Scientist: How does a binder grip a sheet where greasy leucines and valines lie among histidines and acidic residues? It has to cover the former without stranding the latter.

The target is a cyclase from the PVC group: MPHLLVHHKVKDFPTWKAGYDDHKHARDAAGLKELHLLQGAEDPNDVVLLFAAEDLGKMREFLGSDDLKDTMARLGVVPPPLLVELA

The starting design is a 93-residue minibinder: MKKKKKKYSKEAKQLVKMLLILIANYKKSENNPELREEYYEAAREIIKLIAEYGFTDEEDMIEAVREQYPQYDPDGDVFKIAIDLIKEYFKEQ

Backbone model:
Amino acid sequence: MPHLLVHHKVKDFPTWKAGYDDHKHARDAAGLKELHLLQGAEDPNDVVLLFAAEDLGKMREFLGSDDLKDTMARLGVVPPPLLVELA
Amino acid sequence: MKKKKKKYSKEAKQLVKMLLILIANYKKSENNPELREEYYEAAREIIKLIAEYGFTDEEDMIEAVREQYPQYDPDGDVFKIAIDLIKEYFKEQ
């Protein structure tokens, strides 16, 4: 089963988390199911995510979308995010 | 026949890096048992994914961890925990 690993810093976790939750509809449409969302033990703005992916093509379309790019920028993701596709 | 080192994919290297990040956070989360448990479970899940990328031999997986991040944890605490979790995984298989 495909997976997606995400590791990035955010400027402000509560702001990012609210926008992340509001963006769930886009992840659902991409077939991504959240398995883990973790904050760093010493840096609450260090974020680790693990997703199961139902469909590799939908996941890749989402990862390349302007919607995701714009959302990450708007929500204060500090570039560059680590996004690992696991087919 | 001599055992040759495996050539690691970009994905495998990133999985090993993530494993080490999760274990470092696990080690640092003594004051939050629920978060600590979640780091532990996530680390175990990453080990399973590393195995699915073809590292089905315990010693190969341990060597991948050792080779990818020799500077990350020179004192060995994170590596020791990683090795213990890898050994637990292979005992369960």

Colleague: Its first two helices lie against that sheet. Every structure and outcome here is a computed prediction, with no laboratory measurement behind it. Each variant is built on, and compared with, the best design so far, called the reference.

Scientist: What does I21Y do? In helix 1, Ile21 rests against the target's His7.

Colleague: It is predicted to strengthen binding and becomes the reference. Tyr21 keeps that contact, reaches target Val48 and hydrogen-bonds to target Asp46. The ring probably covers nonpolar surface while its hydroxyl satisfies the nearby acid.

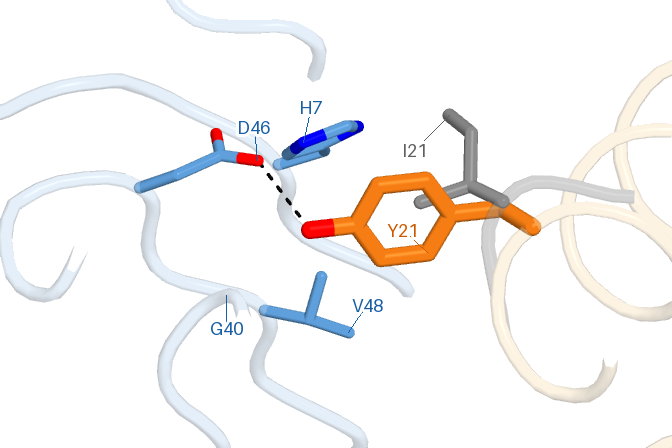
I21Y beside target His7, Asp46 and Val48, with the old side chain gray, the new one orange and target residues blue. Here and below, any dashes link polar atoms that lie close in one sampled model; the description keeps to bonds found in a majority of the models.

Scientist: And L22K/E38Q/I46V? Glu38 lies against target Leu38, which Leu22 only grazes, and Ile46 brushes target Leu50.

Colleague: Predicted binding is much weaker, and no reliable bound arrangement emerges. A lysine near nonpolar surface or poorer packing between the helices could be responsible, but the substitutions can't be separated.

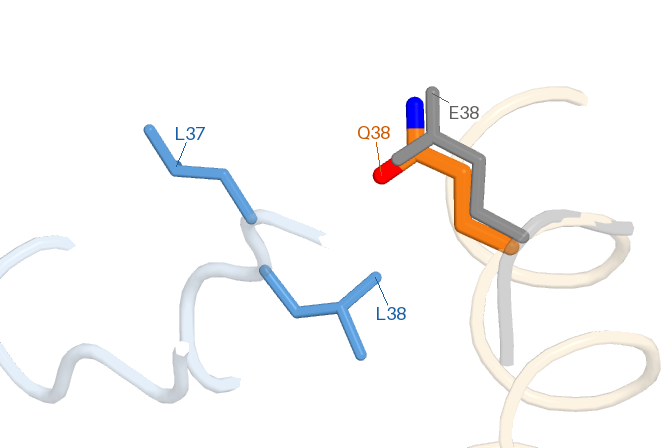
E38Q near target Leu37 and Leu38, with the variant laid onto the reference pose.

Scientist: In helix 2, Leu49 contacts the target's His3 and Leu50. How does L49F fare?

Colleague: It scores below the reference. Phe49 keeps both partners and adds target Leu86, but binder Glu11 loses that leucine, binder Glu45 loses target Leu50, and a hydrogen bond from binder Tyr53 moves along the target backbone from Leu86 to Glu85. The ring may crowd its neighbours.

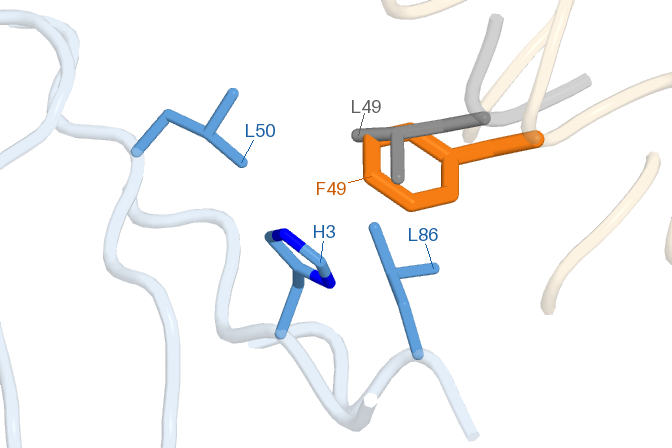
L49F with target His3, Leu50 and Leu86.

Scientist: What about M18V/Y53F? Met18, in helix 1, spans target Leu5, His7 and Val48. Tyr53, in helix 2, touches target Leu86 and Ala87 and hydrogen-bonds to their backbone.

Colleague: The pair is predicted to weaken binding. Of those target residues, Val18 retains only Leu5, and Phe53 only Leu86, without hydrogen bonds. Valine's short reach or the missing hydroxyl could each matter.

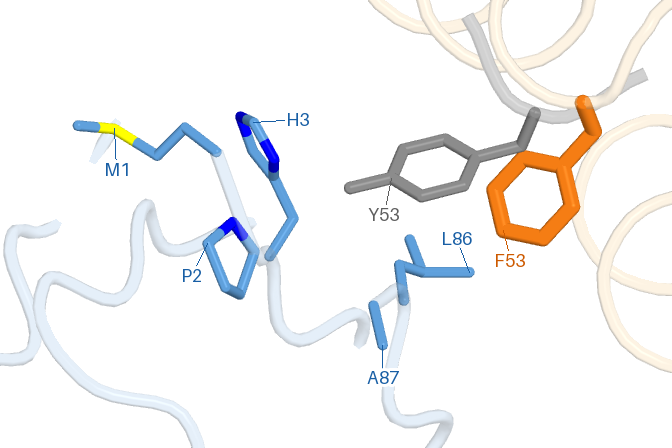
Y53F near target His3, Leu86 and Ala87.

Scientist: L22A/L49A changes the binder leucine that skims target Leu38 and the one against target His3 and Leu50. What follows?

Colleague: It is far inferior by the score, and the binder can't be placed with confidence. Alanine probably leaves hydrophobic space unfilled, at the interface or within the binder.

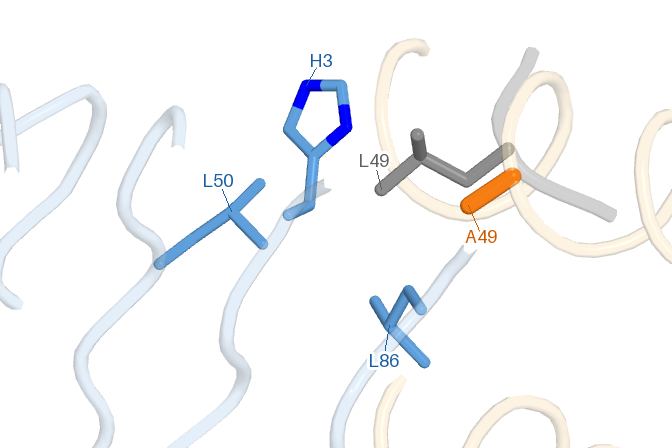
L49A with target His3, Leu50 and Leu86.

Scientist: And E41H, where Glu41 in helix 2 just brushes target His36?

Colleague: Predicted binding is essentially unchanged, so the reference stays. His41 makes the same glancing contact, suggesting a peripheral position.

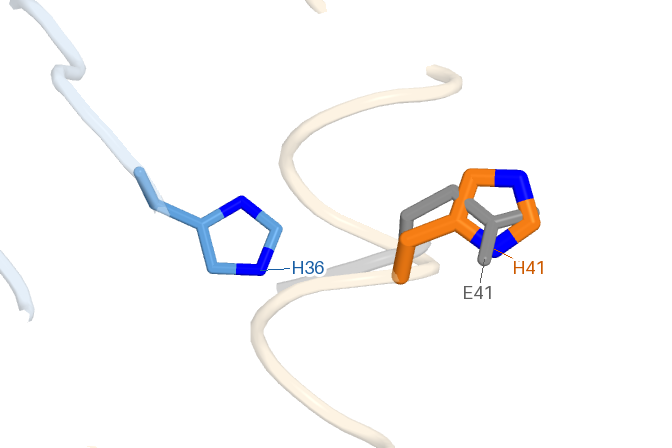
E41H beside target His36.

Scientist: How about Q14V/Y39R? Gln14 touches target Val84, while Tyr39 covers target Leu38 and hydrogen-bonds to the target backbone at Gln39 and Ala41.

Colleague: That scores below the reference, and the binder shifts. Val14 meets target Leu5, His7 and Leu82, but Arg39 finds no lasting partner. Binder Leu15 and Lys17 pick up target Leu5 and His7 respectively, while binder Met18 loses both and Tyr21 loses the histidine. Removing Tyr39 may release an anchor, though Val14 could also drive the shift.

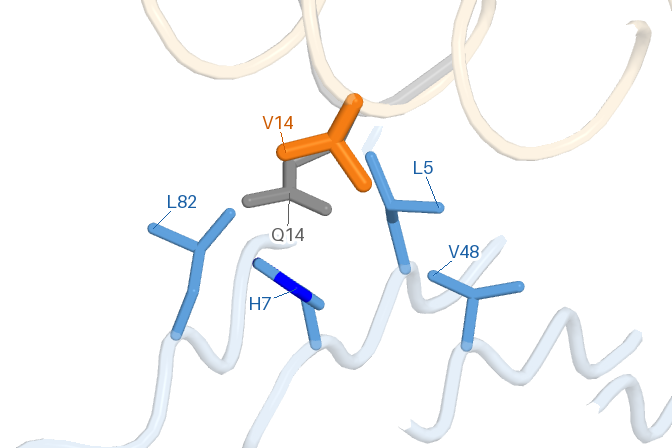
Q14V near target Leu5, His7, Val48 and Leu82, with the old binder laid onto the new pose.

Scientist: Take M18Q/E41S/L49R. Met18 covers target Leu5, His7 and Val48, Glu41 grazes target His36, and Leu49 meets target His3 and Leu50.

Colleague: It is predicted to weaken binding greatly, leaving no trustworthy placement. Polar groups at binder positions 18 and 49 would have to shed water against largely nonpolar patches, a plausible cost.

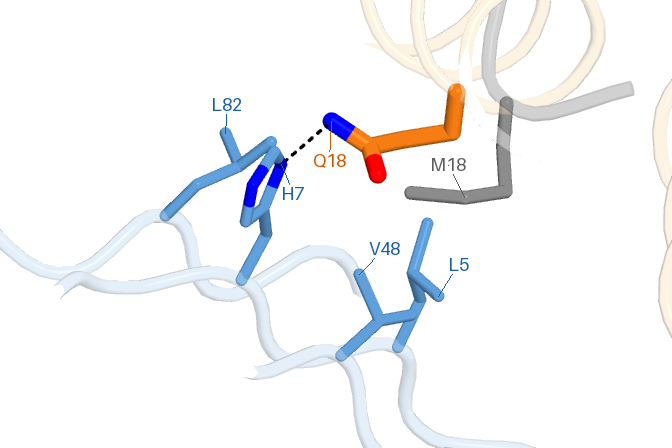
M18Q with target Leu5, His7, Val48 and Leu82.

Scientist: What does M18I do alone, on that methionine's same patch?

Colleague: Predicted binding is weaker. Ile18 holds target Leu5 and His7 but misses Val48. Hydrophobicity alone seems insufficient: isoleucine, like valine, branches near the backbone and lacks methionine's flexible reach.

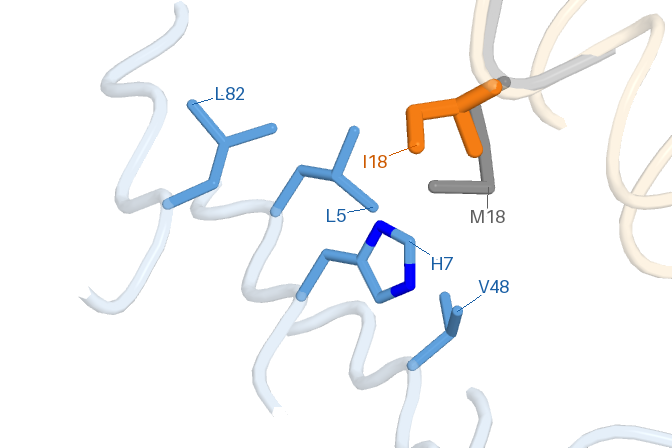
M18I with target Leu5, His7, Val48 and Leu82.

Scientist: Further along helix 1, Asn25 hydrogen-bonds to the backbone of target Ala41, and Lys28 forms a salt bridge with target Glu42. What of N25Y/K28Y?

Colleague: It scores far below the reference, with no dependable complex. Tyrosine can't supply the positive charge, and two bulky rings may fit poorly against this target loop.

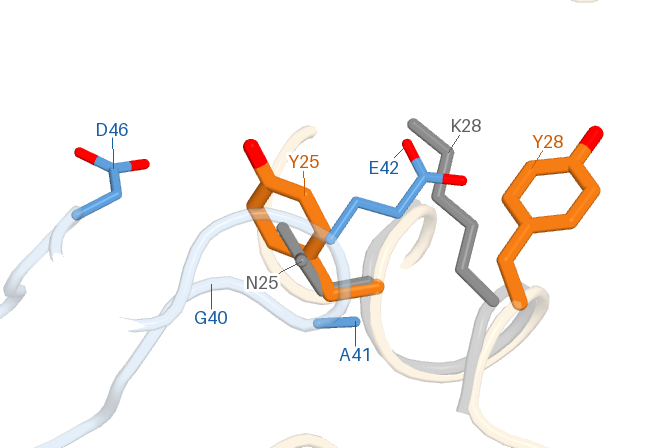
N25Y/K28Y near target Ala41, Glu42 and Asp46, with the variant laid onto the reference pose.

Scientist: And E11K/E45I? Glu11 leans on target Leu86, and Glu45 on target Leu50.

Colleague: Predicted binding is much weaker. Lys11 touches target Val84 and hydrogen-bonds to the backbone of target Glu85. Ile45 keeps target Leu50, but binder Leu49 loses it. These modest changes don't explain so large a drop.

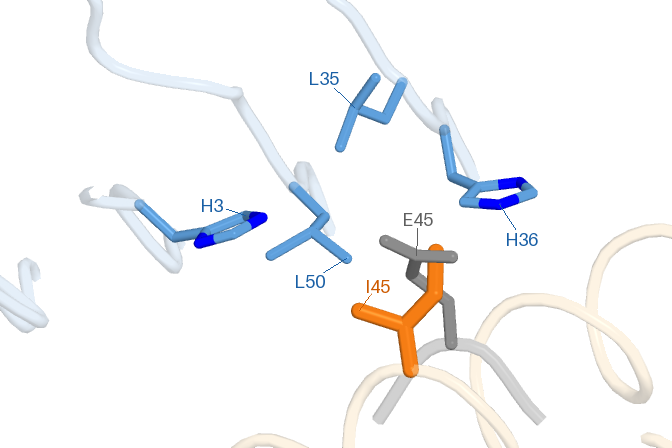
E45I near target His3, His36 and Leu50.

Scientist: What happens with Y53E/Y72E? Tyr53 touches and hydrogen-bonds to target Leu86 and Ala87, while Tyr72, in a binder loop, has no stable contact with the target.

Colleague: The variant is superior by the score, and both substitutions carry forward. Glu53 merely grazes target Leu86, and Glu72 has no regular partner, so the contacts don't explain the gain. Tyr53's hydrogen bonds do appear dispensable.

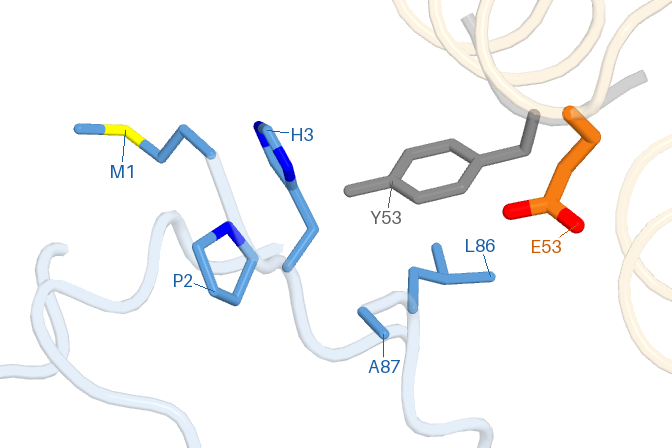
Y53E near target His3, Leu86 and Ala87.

Scientist: How about S29A/E45D/Y69Q? Ser29 skims target Ala41, Glu45 rests on target Leu50, and Tyr69, in a binder loop, makes no lasting target contact.

Colleague: Predicted binding is stronger, making this the reference. Asp45 now lies against target His36 and hydrogen-bonds to it, while Ala29 and Gln69 gain no contacts. The shorter acid may meet the histidine more neatly, though its contribution isn't isolated.

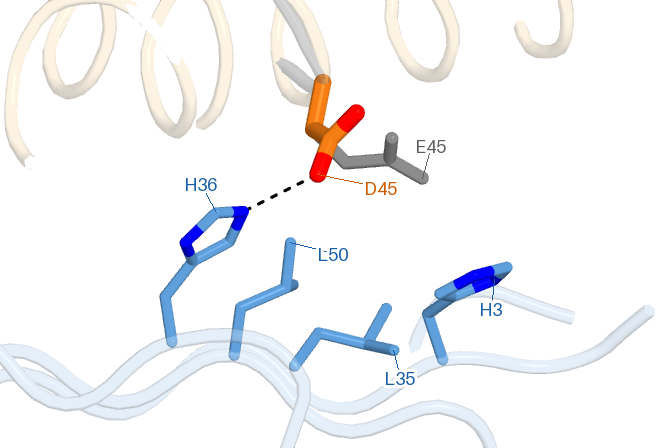
E45D near target His3, His36 and Leu50.

Scientist: And A42N/D45H/L49Y, all in helix 2? Ala42 and Asp45 both meet target His36, and Leu49 covers target His3 and Leu50.

Colleague: It is far inferior by the score, and where the binder sits becomes uncertain. Three larger side chains may overfill this face, and the acid that paired with the histidine is gone.

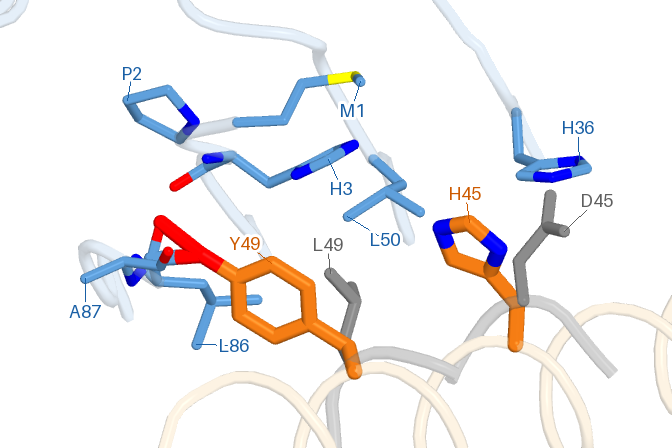
D45H/L49Y near target His3, His36, Leu50 and Leu86.

Scientist: What about Y40F/D60A? Neither Tyr40 in helix 2 nor Asp60 in helix 3 consistently touches the target.

Colleague: It scores about level with the reference and isn't kept. The new residues don't engage the target either, which probably explains the tolerance.

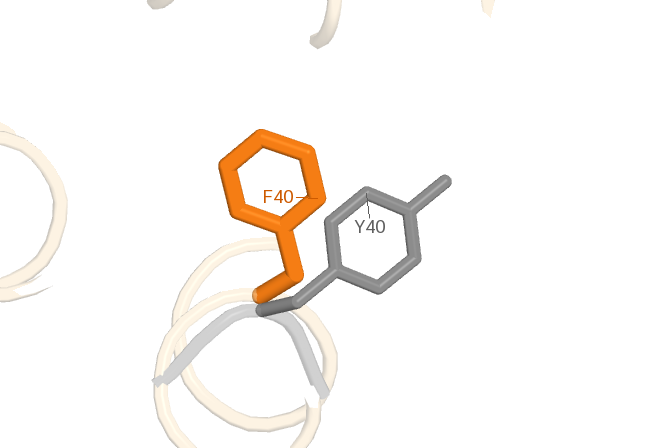
Y40F, with no target residue close enough to be drawn.

Scientist: And L15F/E38K? Leu15 contacts target Leu86, and Glu38 target Leu38.

Colleague: It is predicted to weaken binding. Phe15 spreads over target Leu5, Leu50, Val84 and Leu86, Lys38 keeps its partner, and binder Glu53 gains target Leu86 and Ala87. However, binder Glu11 loses target Leu86, and binder Gln14 loses target Leu82. The ring may displace its neighbours, or the charge reversal may be costly.

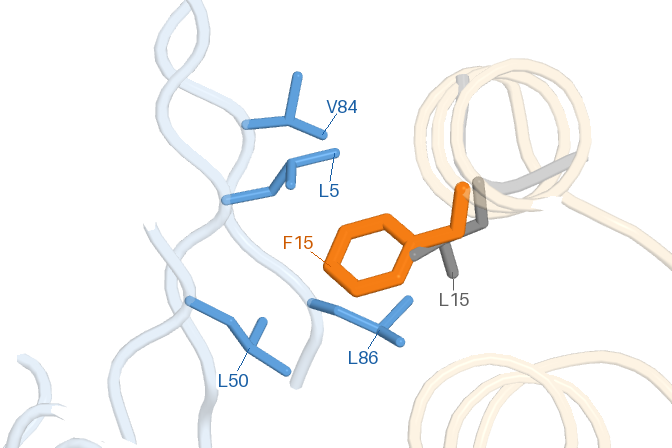
L15F with target Leu5, Leu50, Val84 and Leu86.

Scientist: Which design comes out best overall?

Colleague: The one carrying I21Y/S29A/E45D/Y53E/Y69Q/Y72E, which scores far above the start and has a confidently predicted interface.

Its sequence is: MKKKKKKYSKEAKQLVKMLLYLIANYKKAENNPELREEYYEAARDIIKLIAEEGFTDEEDMIEAVREQQPQEDPDGDVFKIAIDLIKEYFKEQ

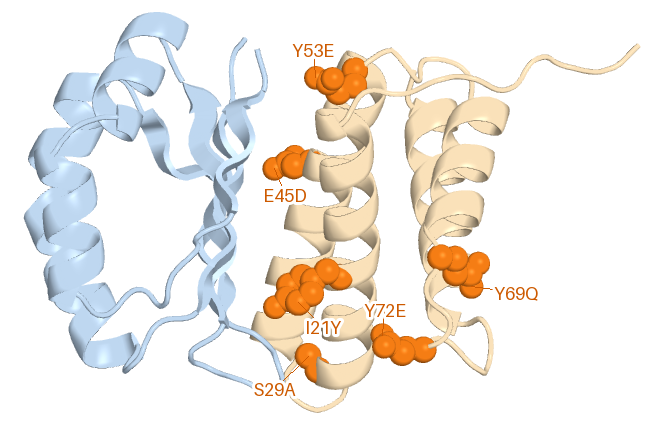
The final complex, with the target pale blue, the binder pale orange and side chains that differ from the start as orange spheres.

Scientist: So what does this target want from a binder?

Colleague: On helix 1, the predictions favor a long, flexible, nonpolar Met18 over target Leu5, His7 and Val48, and a Tyr21 whose ring packs while its hydroxyl reaches target Asp46. On helix 2, they favor a medium-sized, nonpolar Leu49 against target His3 and Leu50. Single substitutions support those three choices.

With less certainty, because the changes come in groups, they favor binder Asn25 and Tyr39 for hydrogen bonds to the target backbone, a positive Lys28 opposite target Glu42, and a small Ala42 and short, acidic Asp45 at target His36. They argue against short, branched or polar residues at binder position 18, rings at 49, and probably a tiny or charged residue at 49 or extra bulk at 15, 25, 28 and 42. A larger side chain can touch more of this sheet and still weaken predicted binding, so check what its neighbours lose.